# Side-chain changes in a nanobody modelled against a halobacterial output domain

A lone arginine stands among the acidic and hydrophobic residues of this site on a halobacterial output domain-containing protein from Halobacteriales. The binder was a 117-residue nanobody. All structures and effects on binding described here were computed by structure prediction, not measured in a laboratory.

Target sequence: MENSSSRVDGGRGTGQTISKTFDWSETPPSVAVVRLLSVATNADPTEVEPLAETVDPDALDRLVPSMDAESHLEFTHCCLSIVLYGDGRAAVESEDC

Starting nanobody: QLQLVESGGGLVQAGGSMRLSCAASGSVNVLTRGWHRQAPGKQRELVAAILGGGTAYDDSVKGRFTISRDNTKNTVYLQMNSLKVEDTAVYYCARLARVDGEYVDYWGQGTQVTVSS

Predicted starting complex, target first:
Amino acid sequence: MENSSSRVDGGRGTGQTISKTFDWSETPPSVAVVRLLSVATNADPTEVEPLAETVDPDALDRLVPSMDAESHLEFTHCCLSIVLYGDGRAAVESEDC
Amino acid sequence: QLQLVESGGGLVQAGGSMRLSCAASGSVNVLTRGWHRQAPGKQRELVAAILGGGTAYDDSVKGRFTISRDNTKNTVYLQMNSLKVEDTAVYYCARLARVDGEYVDYWGQGTQVTVSS
């Protein structure tokens, strides 16, 4: 049973990155972010700090799917750095606060 | 009703810098603020956008272009550094807003940026 997980070395010193590729037509970016944050914080999705405190979820859901694969969106939520790409790639990385 | 007016375009040498401005008149619930560009014979493409605490960039301009805003002037800026001939295009500012429960895209008329070698 061989499983390899894709890892990207972290940015600002913690190094832990969680990533997944989504189909934006099936999973809205705002939902994808909550799922990644849930995994990154080992918390139920309902326990994740509300995303609306950082970015408008409706804006995410409209902008990110409209971007091409050569565009990305970045923001920080509760010391976690989030990157979303138009082609469905998404990553969350811990930051030092 | 929201109207957007771009300014700051023109002719610049490769390697140079330019700042575009997008002033808005009117008041609506704005969700995203951004810049798109359209080069001759190409589709209009996203350059940069702001949404809340987040920013988006096309990979070809990351590190060279910076989007920012001045809330007191209802104005959005695009600082363009290290310009290349390939950046030649008409640049449009855009806003996504929510008006009476509906999403509405507003576009400026565009400003020409020409980068010469």
């Amino acid at each position: 049973m061989e499983n390899s997980s894709s890892r990207v070395d972290g940015g600002r010193g913690t190094g832990q990155t969680i990533s997944k590729t989504f189909d934006w037509s099936e999973t809205p970016p705002s939902v994808a972010v909550v799922r990644l944050l849930s995994v990154a914080t080992n918390a139920d999705p309902t326990e994740v700090e509300p995303l609306a405190e950082t970015v408008d979820p409706d804006a995410l859901d409209r902008l990110v799917p409209s971007m091409d694969a050569e565009s990305h969106l970045e923001f920080t939520h509760c010391c976690l750095s989030i990157v979303l790409y138009g082609d469905g790639r998404a990553a969350v990385e811990s930051e030092d606060c | 009703q929201l109207q957007l007016v771009e300014s700051g375009g023109g002719l610049v040498q490769a390697g140079g810098s330019m700042r575009l401005s997008c002033a808005a008149s009117g008041s609506v619930n704005v969700l995203t603020r951004g810049w798109h560009r359209q080069a001759p014979g190409k589709q209009r493409e996203l350059v940069a956008a702001i949404l809340g605490g987040g920013t988006a960039y096309d990979d070809s301009v990351k590190g060279r272009f910076t989007i920012s805003r001045d809330n007191t002037k209802n104005t959005v800026y695009l600082q363009m550094n290290s310009l290349k001939v390939e950046d030649t295009a008409v640049y449009y500012c855009a806003r996504l807003a929510r008006v009476d429960g509906e999403y509405v895209d507003y576009w400026g008329q565009g400003t020409q940026v020409t980068v010469s070698s």

Numbering is sequential along each chain and follows no antibody scheme. In the starting model, binder Thr55, Tyr57 and Asp59 paired backbone to backbone with target Glu74, His72 and Glu70. Binder Leu51 rested on a hydrophobic patch of target Ala59, Leu60, Leu63 and Leu73, while CDR3 met the helix bearing target Asp58 and Arg62. Each trial was built on and compared with the working design, the best up to that point.

## Trial 1: L31P, G53R, R98Y

Together, L31P, G53R and R98Y gave a large predicted loss. Binder Arg98 had formed a salt bridge with target Asp58, which tyrosine cannot reproduce. The variant could not be placed reliably, however, so the cause remained open.

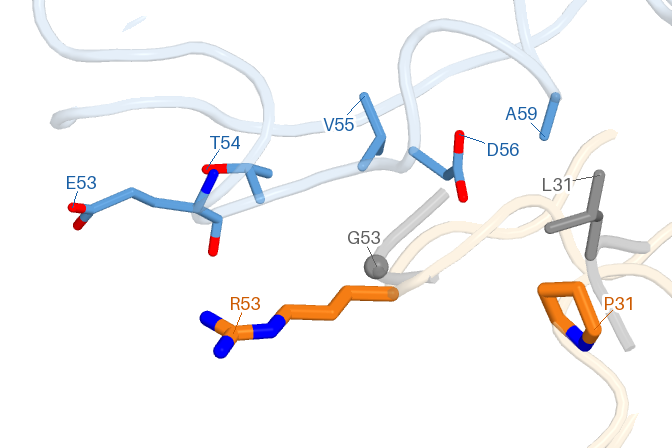
G53R and L31P overlaid on the earlier pose near target Thr54, Asp56 and Ala59, with old side chains gray, new ones orange and target residues blue. These views use one predicted model apiece and draw its polar contacts as dashes; the text goes by what most predictions agree on, which may be fewer bonds.

## Trial 2: G53R, A97S, Y103P

With G53R, A97S and Y103P, predicted binding was greatly reduced. Binder Tyr103 had hydrogen-bonded to target Asp58 and lain against Arg62. Proline lacks both the hydroxyl and the reach, a possible explanation, although no dependable complex emerged.

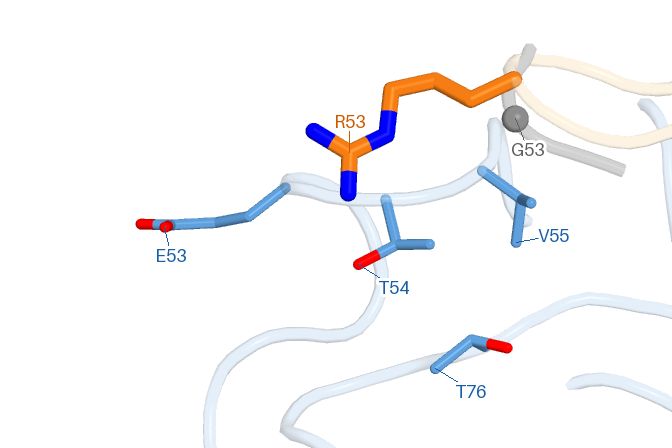
G53R superimposed on the earlier pose beside target Glu53, Thr54 and Val55.

## Trial 3: G52K, T55I, Y103R

The G52K, T55I and Y103R variant was predicted to bind far worse. Its position was uncertain. Arginine at binder position 103 may have repelled target Arg62, and lysine added bulk where binder Gly52 had grazed target Thr54.

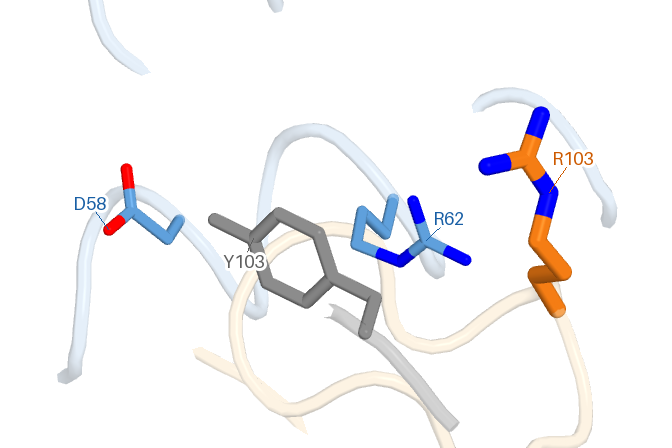
Y103R overlaid on the earlier pose with target Asp58 and Arg62.

## Trial 4: L31G, T55I, L96H

Predicted affinity was much lower after L31G, T55I and L96H. Binder Leu96 had leaned on target Arg62, and binder Leu31 had brushed target Asp56 and Ala59. Removing both leucines may have cost nonpolar contact, but the new arrangement was unresolved.

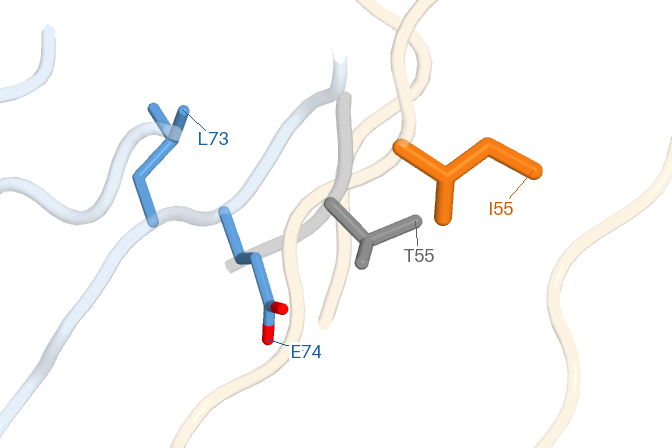
T55I beside target Leu73 and Glu74.

## Trial 5: L31Y, T55R

The pair L31Y and T55R was predicted to be very harmful. Binder Thr55 had bonded to target Glu74 through the backbone, so an opposite charge there was no guarantee of a salt bridge. Without a credible pose, neither mutation could be singled out.

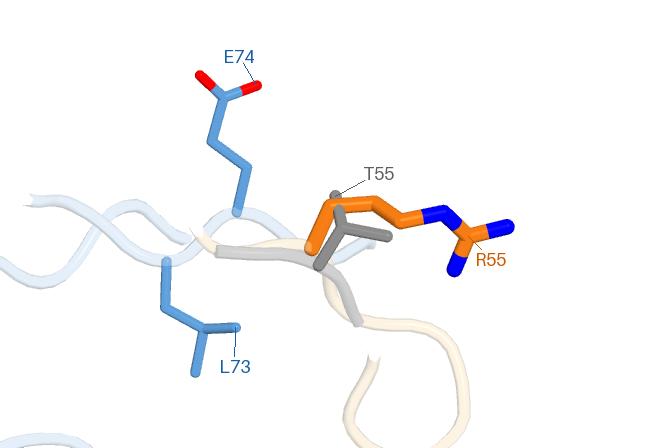
T55R with target Leu73 and Glu74.

## Trial 6: G54L, A56D, Y57V, D58S

A large predicted loss followed G54L, A56D, Y57V and D58S. These mutations rewrote the CDR2 segment along the target strand and left no settled binding mode. Binder Ala56 had contacted target Leu73, probably a poor neighbor for a charged aspartate.

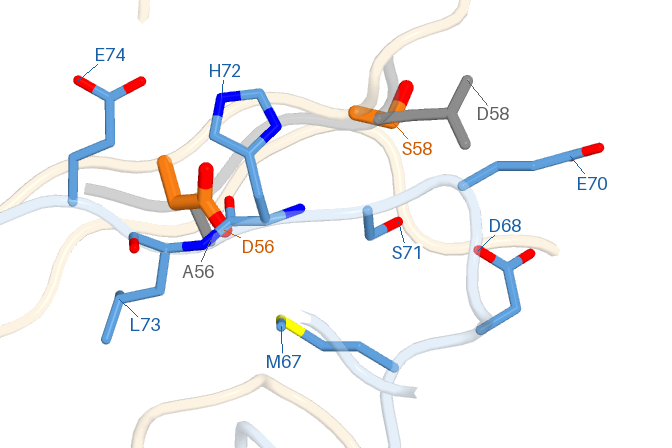
A56D and D58S laid onto the earlier pose near target Asp68, Glu70 and Leu73.

## Trial 7: G54A, T55I, A56R, L96H

Combining G54A, T55I, A56R and L96H sharply reduced predicted binding. The small binder residues Gly54 and Ala56 had sat beside target Leu73. Larger ones may have crowded the strand pairing, though the model was too uncertain to show it.

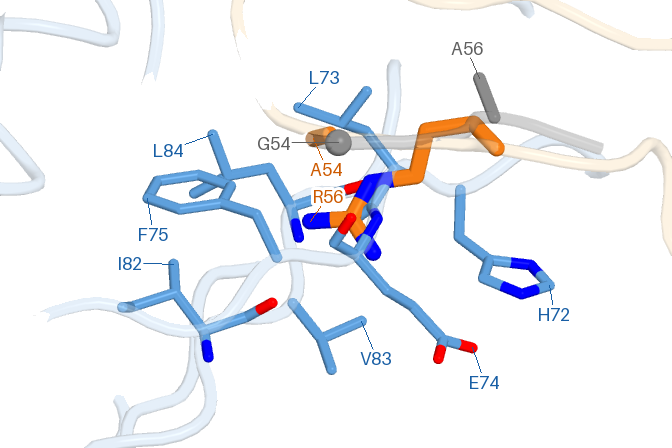
A56R and G54A overlaid on the earlier pose along target His72 to Phe75.

## Trial 8: G53R, Y103P

The nanobody carrying G53R and Y103P was predicted to bind much worse. It again lacked a reliable placement, so the loss in trial 2 did not require A97S. The effect of adding arginine near target Thr54 could not be separated from that of removing binder Tyr103.

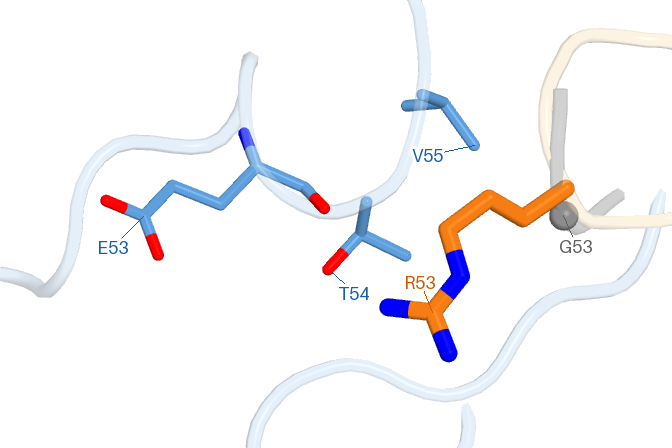
G53R laid onto the earlier pose near target Glu53, Thr54 and Val55.

## Trial 9: Y57F, L96P

Y57F with L96P gave far lower predicted affinity. Phenylalanine could in principle keep the backbone bond to target His72, whereas proline might distort CDR3 near target Arg62. No trustworthy pose was available to test this reading.

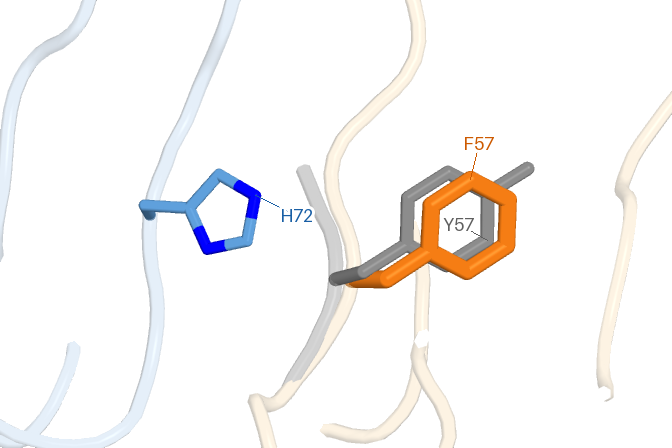
Y57F superimposed on the earlier pose beside target His72.

## Trial 10: T32L, L96D

T32L and L96D were predicted to be strongly harmful together. Binder Thr32 had only skimmed target Ala59, and the new contacts were undetermined. Aspartate at binder position 96 offered target Arg62 a complementary charge, but perhaps could not replace leucine's packing.

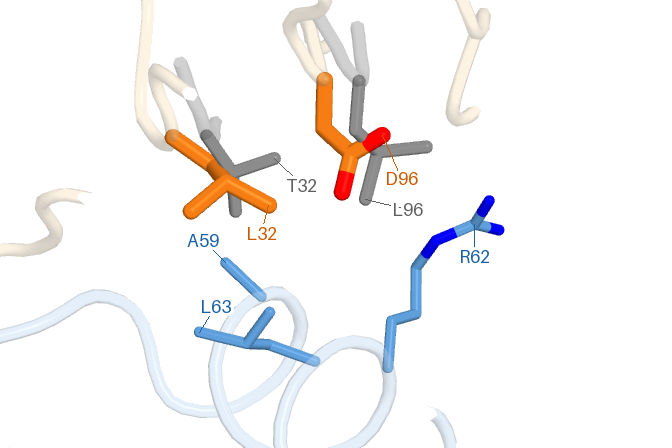
L96D and T32L with target Ala59, Arg62 and Leu63.

## Trial 11: A56Y, R98Y

For A56Y and R98Y, the predicted loss was large. A bulky ring replaced the methyl group facing target Leu73, and the arginine paired with target Asp58 was removed. Crowding was plausible, but the geometry was uncertain. The starting nanobody remained the working design.

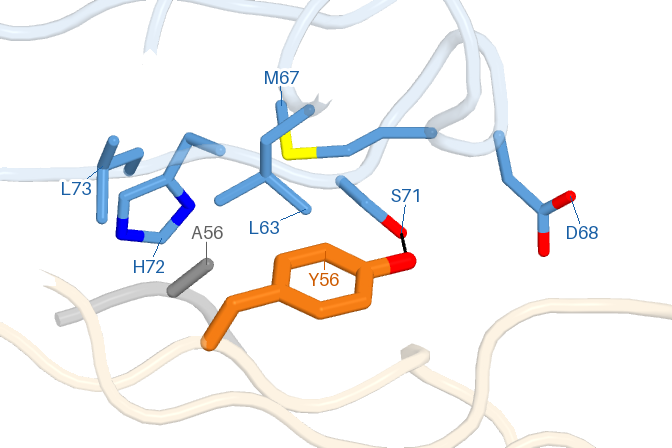
A56Y among target Leu63, Met67 and Leu73.

## Trial 12: R33M, D58N, R98Y

R33M, D58N and R98Y produced a predicted gain, and all entered the working design. Binder Asp58 had sat near the like charges of target Asp68 and Glu70, whereas asparagine hydrogen-bonded to Asp68, plausibly relieving repulsion. Binder position 33 made no steady target contact before or after, and the new Tyr98 made none either. The gain came despite losing the salt bridges from binder Arg98 to target Asp58 and from binder Lys62 to target Glu74.

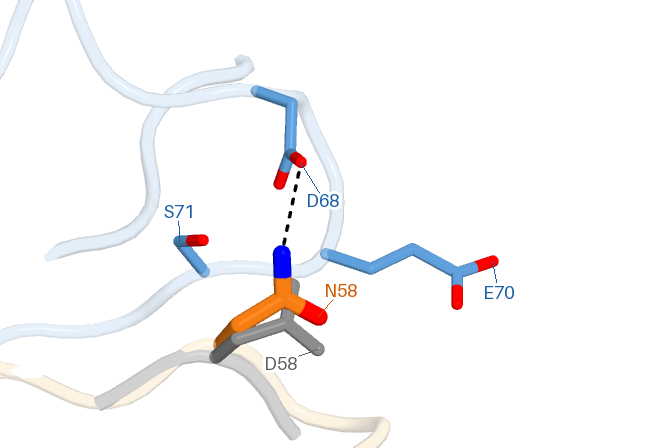
D58N beside target Asp68, Glu70 and Ser71.

## Trial 13: M33K, G54A, N58D

After M33K, G54A and N58D, predicted binding was greatly reduced. Binder Asp58 hydrogen-bonded to target Ser71 but returned a negative charge beside Asp68, a likely penalty. Binder Ala54 met target Leu73 and Phe75, while binder Leu31 and Leu51 lost contact with target Ala59 and Leu60, respectively. Binder Lys33 found no steady partner.

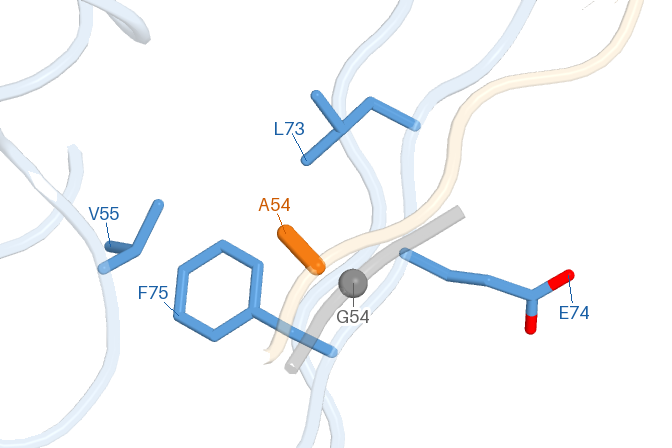
G54A with target Val55, Leu73 and Phe75.

## Trial 14: L31N, G54F, A56I, Y103R

The set L31N, G54F, A56I and Y103R was predicted to be very harmful. It enlarged small residues facing target Leu73 and replaced side chains that had covered target Asp56, Asp58, Ala59 and Arg62. Either change may have mattered, as no convincing complex remained to distinguish them.

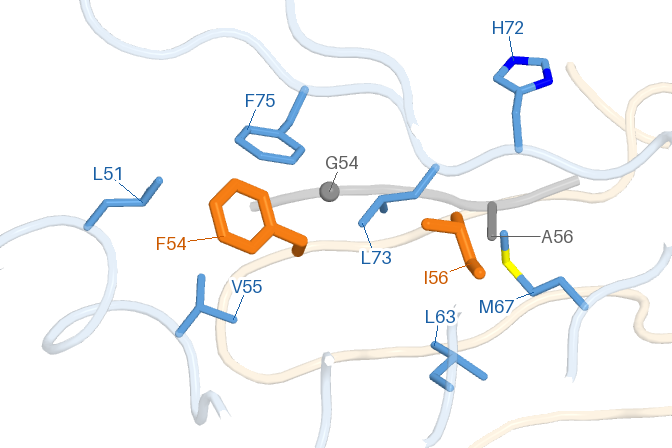
G54F and A56I among target Val55, Leu63, Leu73 and Phe75.

## Trial 15: V28I, Y103L

Predicted affinity was far lower with V28I and Y103L. Binder position 103 traded its hydrogen bond to target Asp58 and its packing against Asp58 and Arg62 for contact with Leu63. Binder Tyr98 reached target Arg62, but binder Leu31 and Leu96 lost their packing, suggesting a shifted interface. Binder position 28 had no steady target contact in either form.

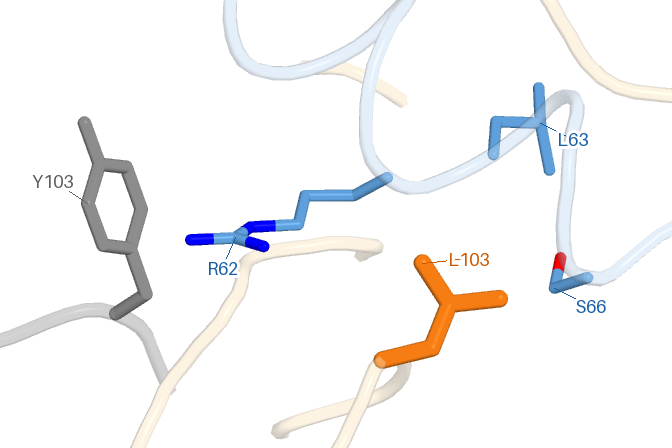
Y103L near target Arg62, Leu63 and Ser66, with the old binder overlaid on the new pose.

## Trial 16: G53R, E102K

G53R and E102K improved predicted binding and were carried forward. Binder Gly53 had made only glancing contact in the working design. Arginine lay against target Thr54 and restored the backbone hydrogen bond seen at the start. Binder position 102 had no persistent partner before or after, although both mutations made the nanobody more positive, which may suit this acidic surface.

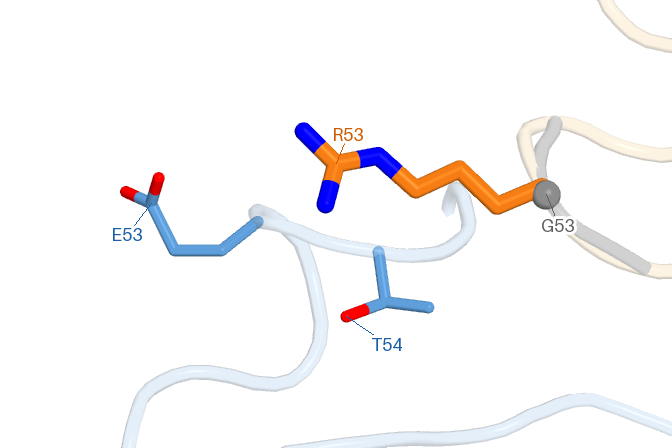
G53R beside target Glu53 and Thr54.

## Trial 17: N29D, L31P, T32V, Y103L

Jointly, N29D, L31P, T32V and Y103L were predicted to be helpful, and they joined the working design. In CDR1, Pro31 covered target Asp56 as well as Ala59, Val32 reached target Leu63, and Asp29 made no steady contact. Binder Leu103 gave up the hydrogen bond to target Asp58 but packed against Asp58, Ala59 and Arg62, with a backbone hydrogen bond to Arg62. Binder Tyr98 gained a hydrogen bond to target Asp56. The contrast with trial 15 suggested that the effect of Y103L depended on its surroundings.

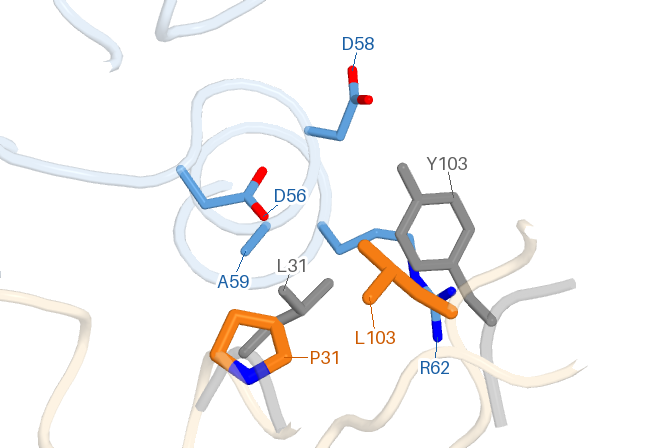
Y103L and L31P with target Asp56, Asp58, Ala59 and Arg62.

## Trial 18: P31L, R53K, G54L

P31L, R53K and G54L brought a large predicted loss and were not retained. Binder Leu31 kept proline's contacts, but Lys53 lost the hold on target Thr54. Binder Leu54 met target Val55 and Phe75, while hydrogen bonds from binder Thr55 to target Glu74 and from binder Tyr98 to target Asp56 disappeared. Bulk at position 54 may have pried the paired backbones apart, outweighing contacts gained elsewhere.

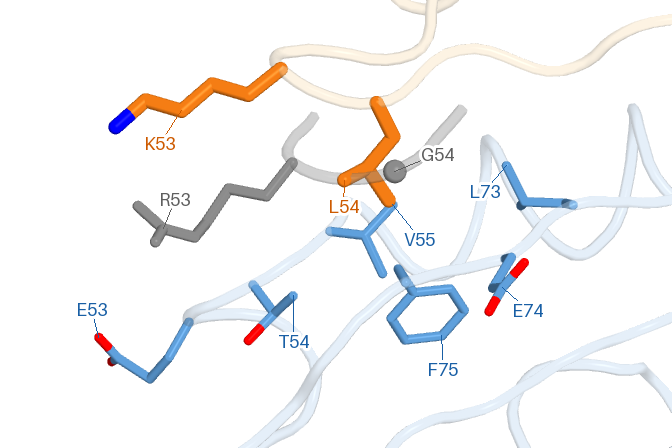
G54L and R53K near target Thr54, Val55, Glu74 and Phe75.

## The final design

The trial 17 variant was the best overall and was predicted to bind far better than the start. It carried N29D, L31P, T32V, R33M, G53R, D58N, R98Y, E102K and Y103L.

Final nanobody: QLQLVESGGGLVQAGGSMRLSCAASGSVDVPVMGWHRQAPGKQRELVAAILGRGTAYNDSVKGRFTISRDNTKNTVYLQMNSLKVEDTAVYYCARLAYVDGKLVDYWGQGTQVTVSS

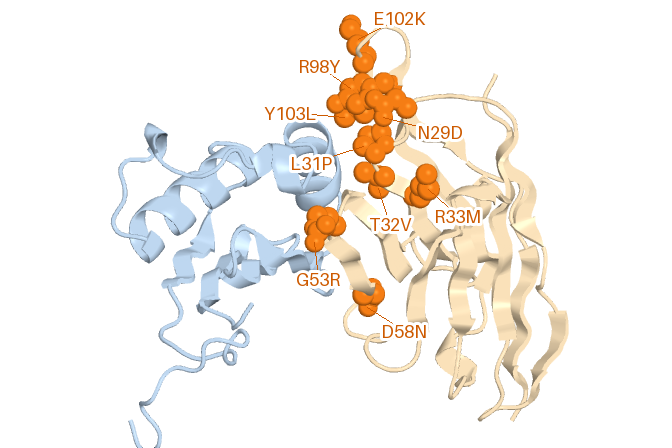
The final complex, with the target pale blue, the binder pale orange and side chains that differ from the start as orange spheres.

## What this target wants from a binder

The predictions favored backbone pairing from binder positions 53, 55, 57 and 59 to target Thr54, Glu74, His72 and Glu70. Beside it, binder Leu51 covered the hydrophobic patch and binder Leu46 met target Met67. Near target Asp68, neutral asparagine at binder position 58 appeared preferable to aspartate.

Around the target helix, the favored combination was compact nonpolar residues at binder positions 31 and 32, with Tyr98 hydrogen-bonding to target Asp56. Target Arg62 was held by packing from binder Leu96 and Leu103 and a salt bridge from binder Asp105. Tyrosine also served at position 103, where leucine suited only one of the backgrounds tried.

No mutation was tested alone, so these preferences are inferences, and L31P, G53R, R98Y and Y103L each appeared in both predicted gains and losses. Within that limit, the predictions argued against enlarging binder Gly54 or Ala56, replacing Thr55 or Leu96, or putting proline or arginine at position 103.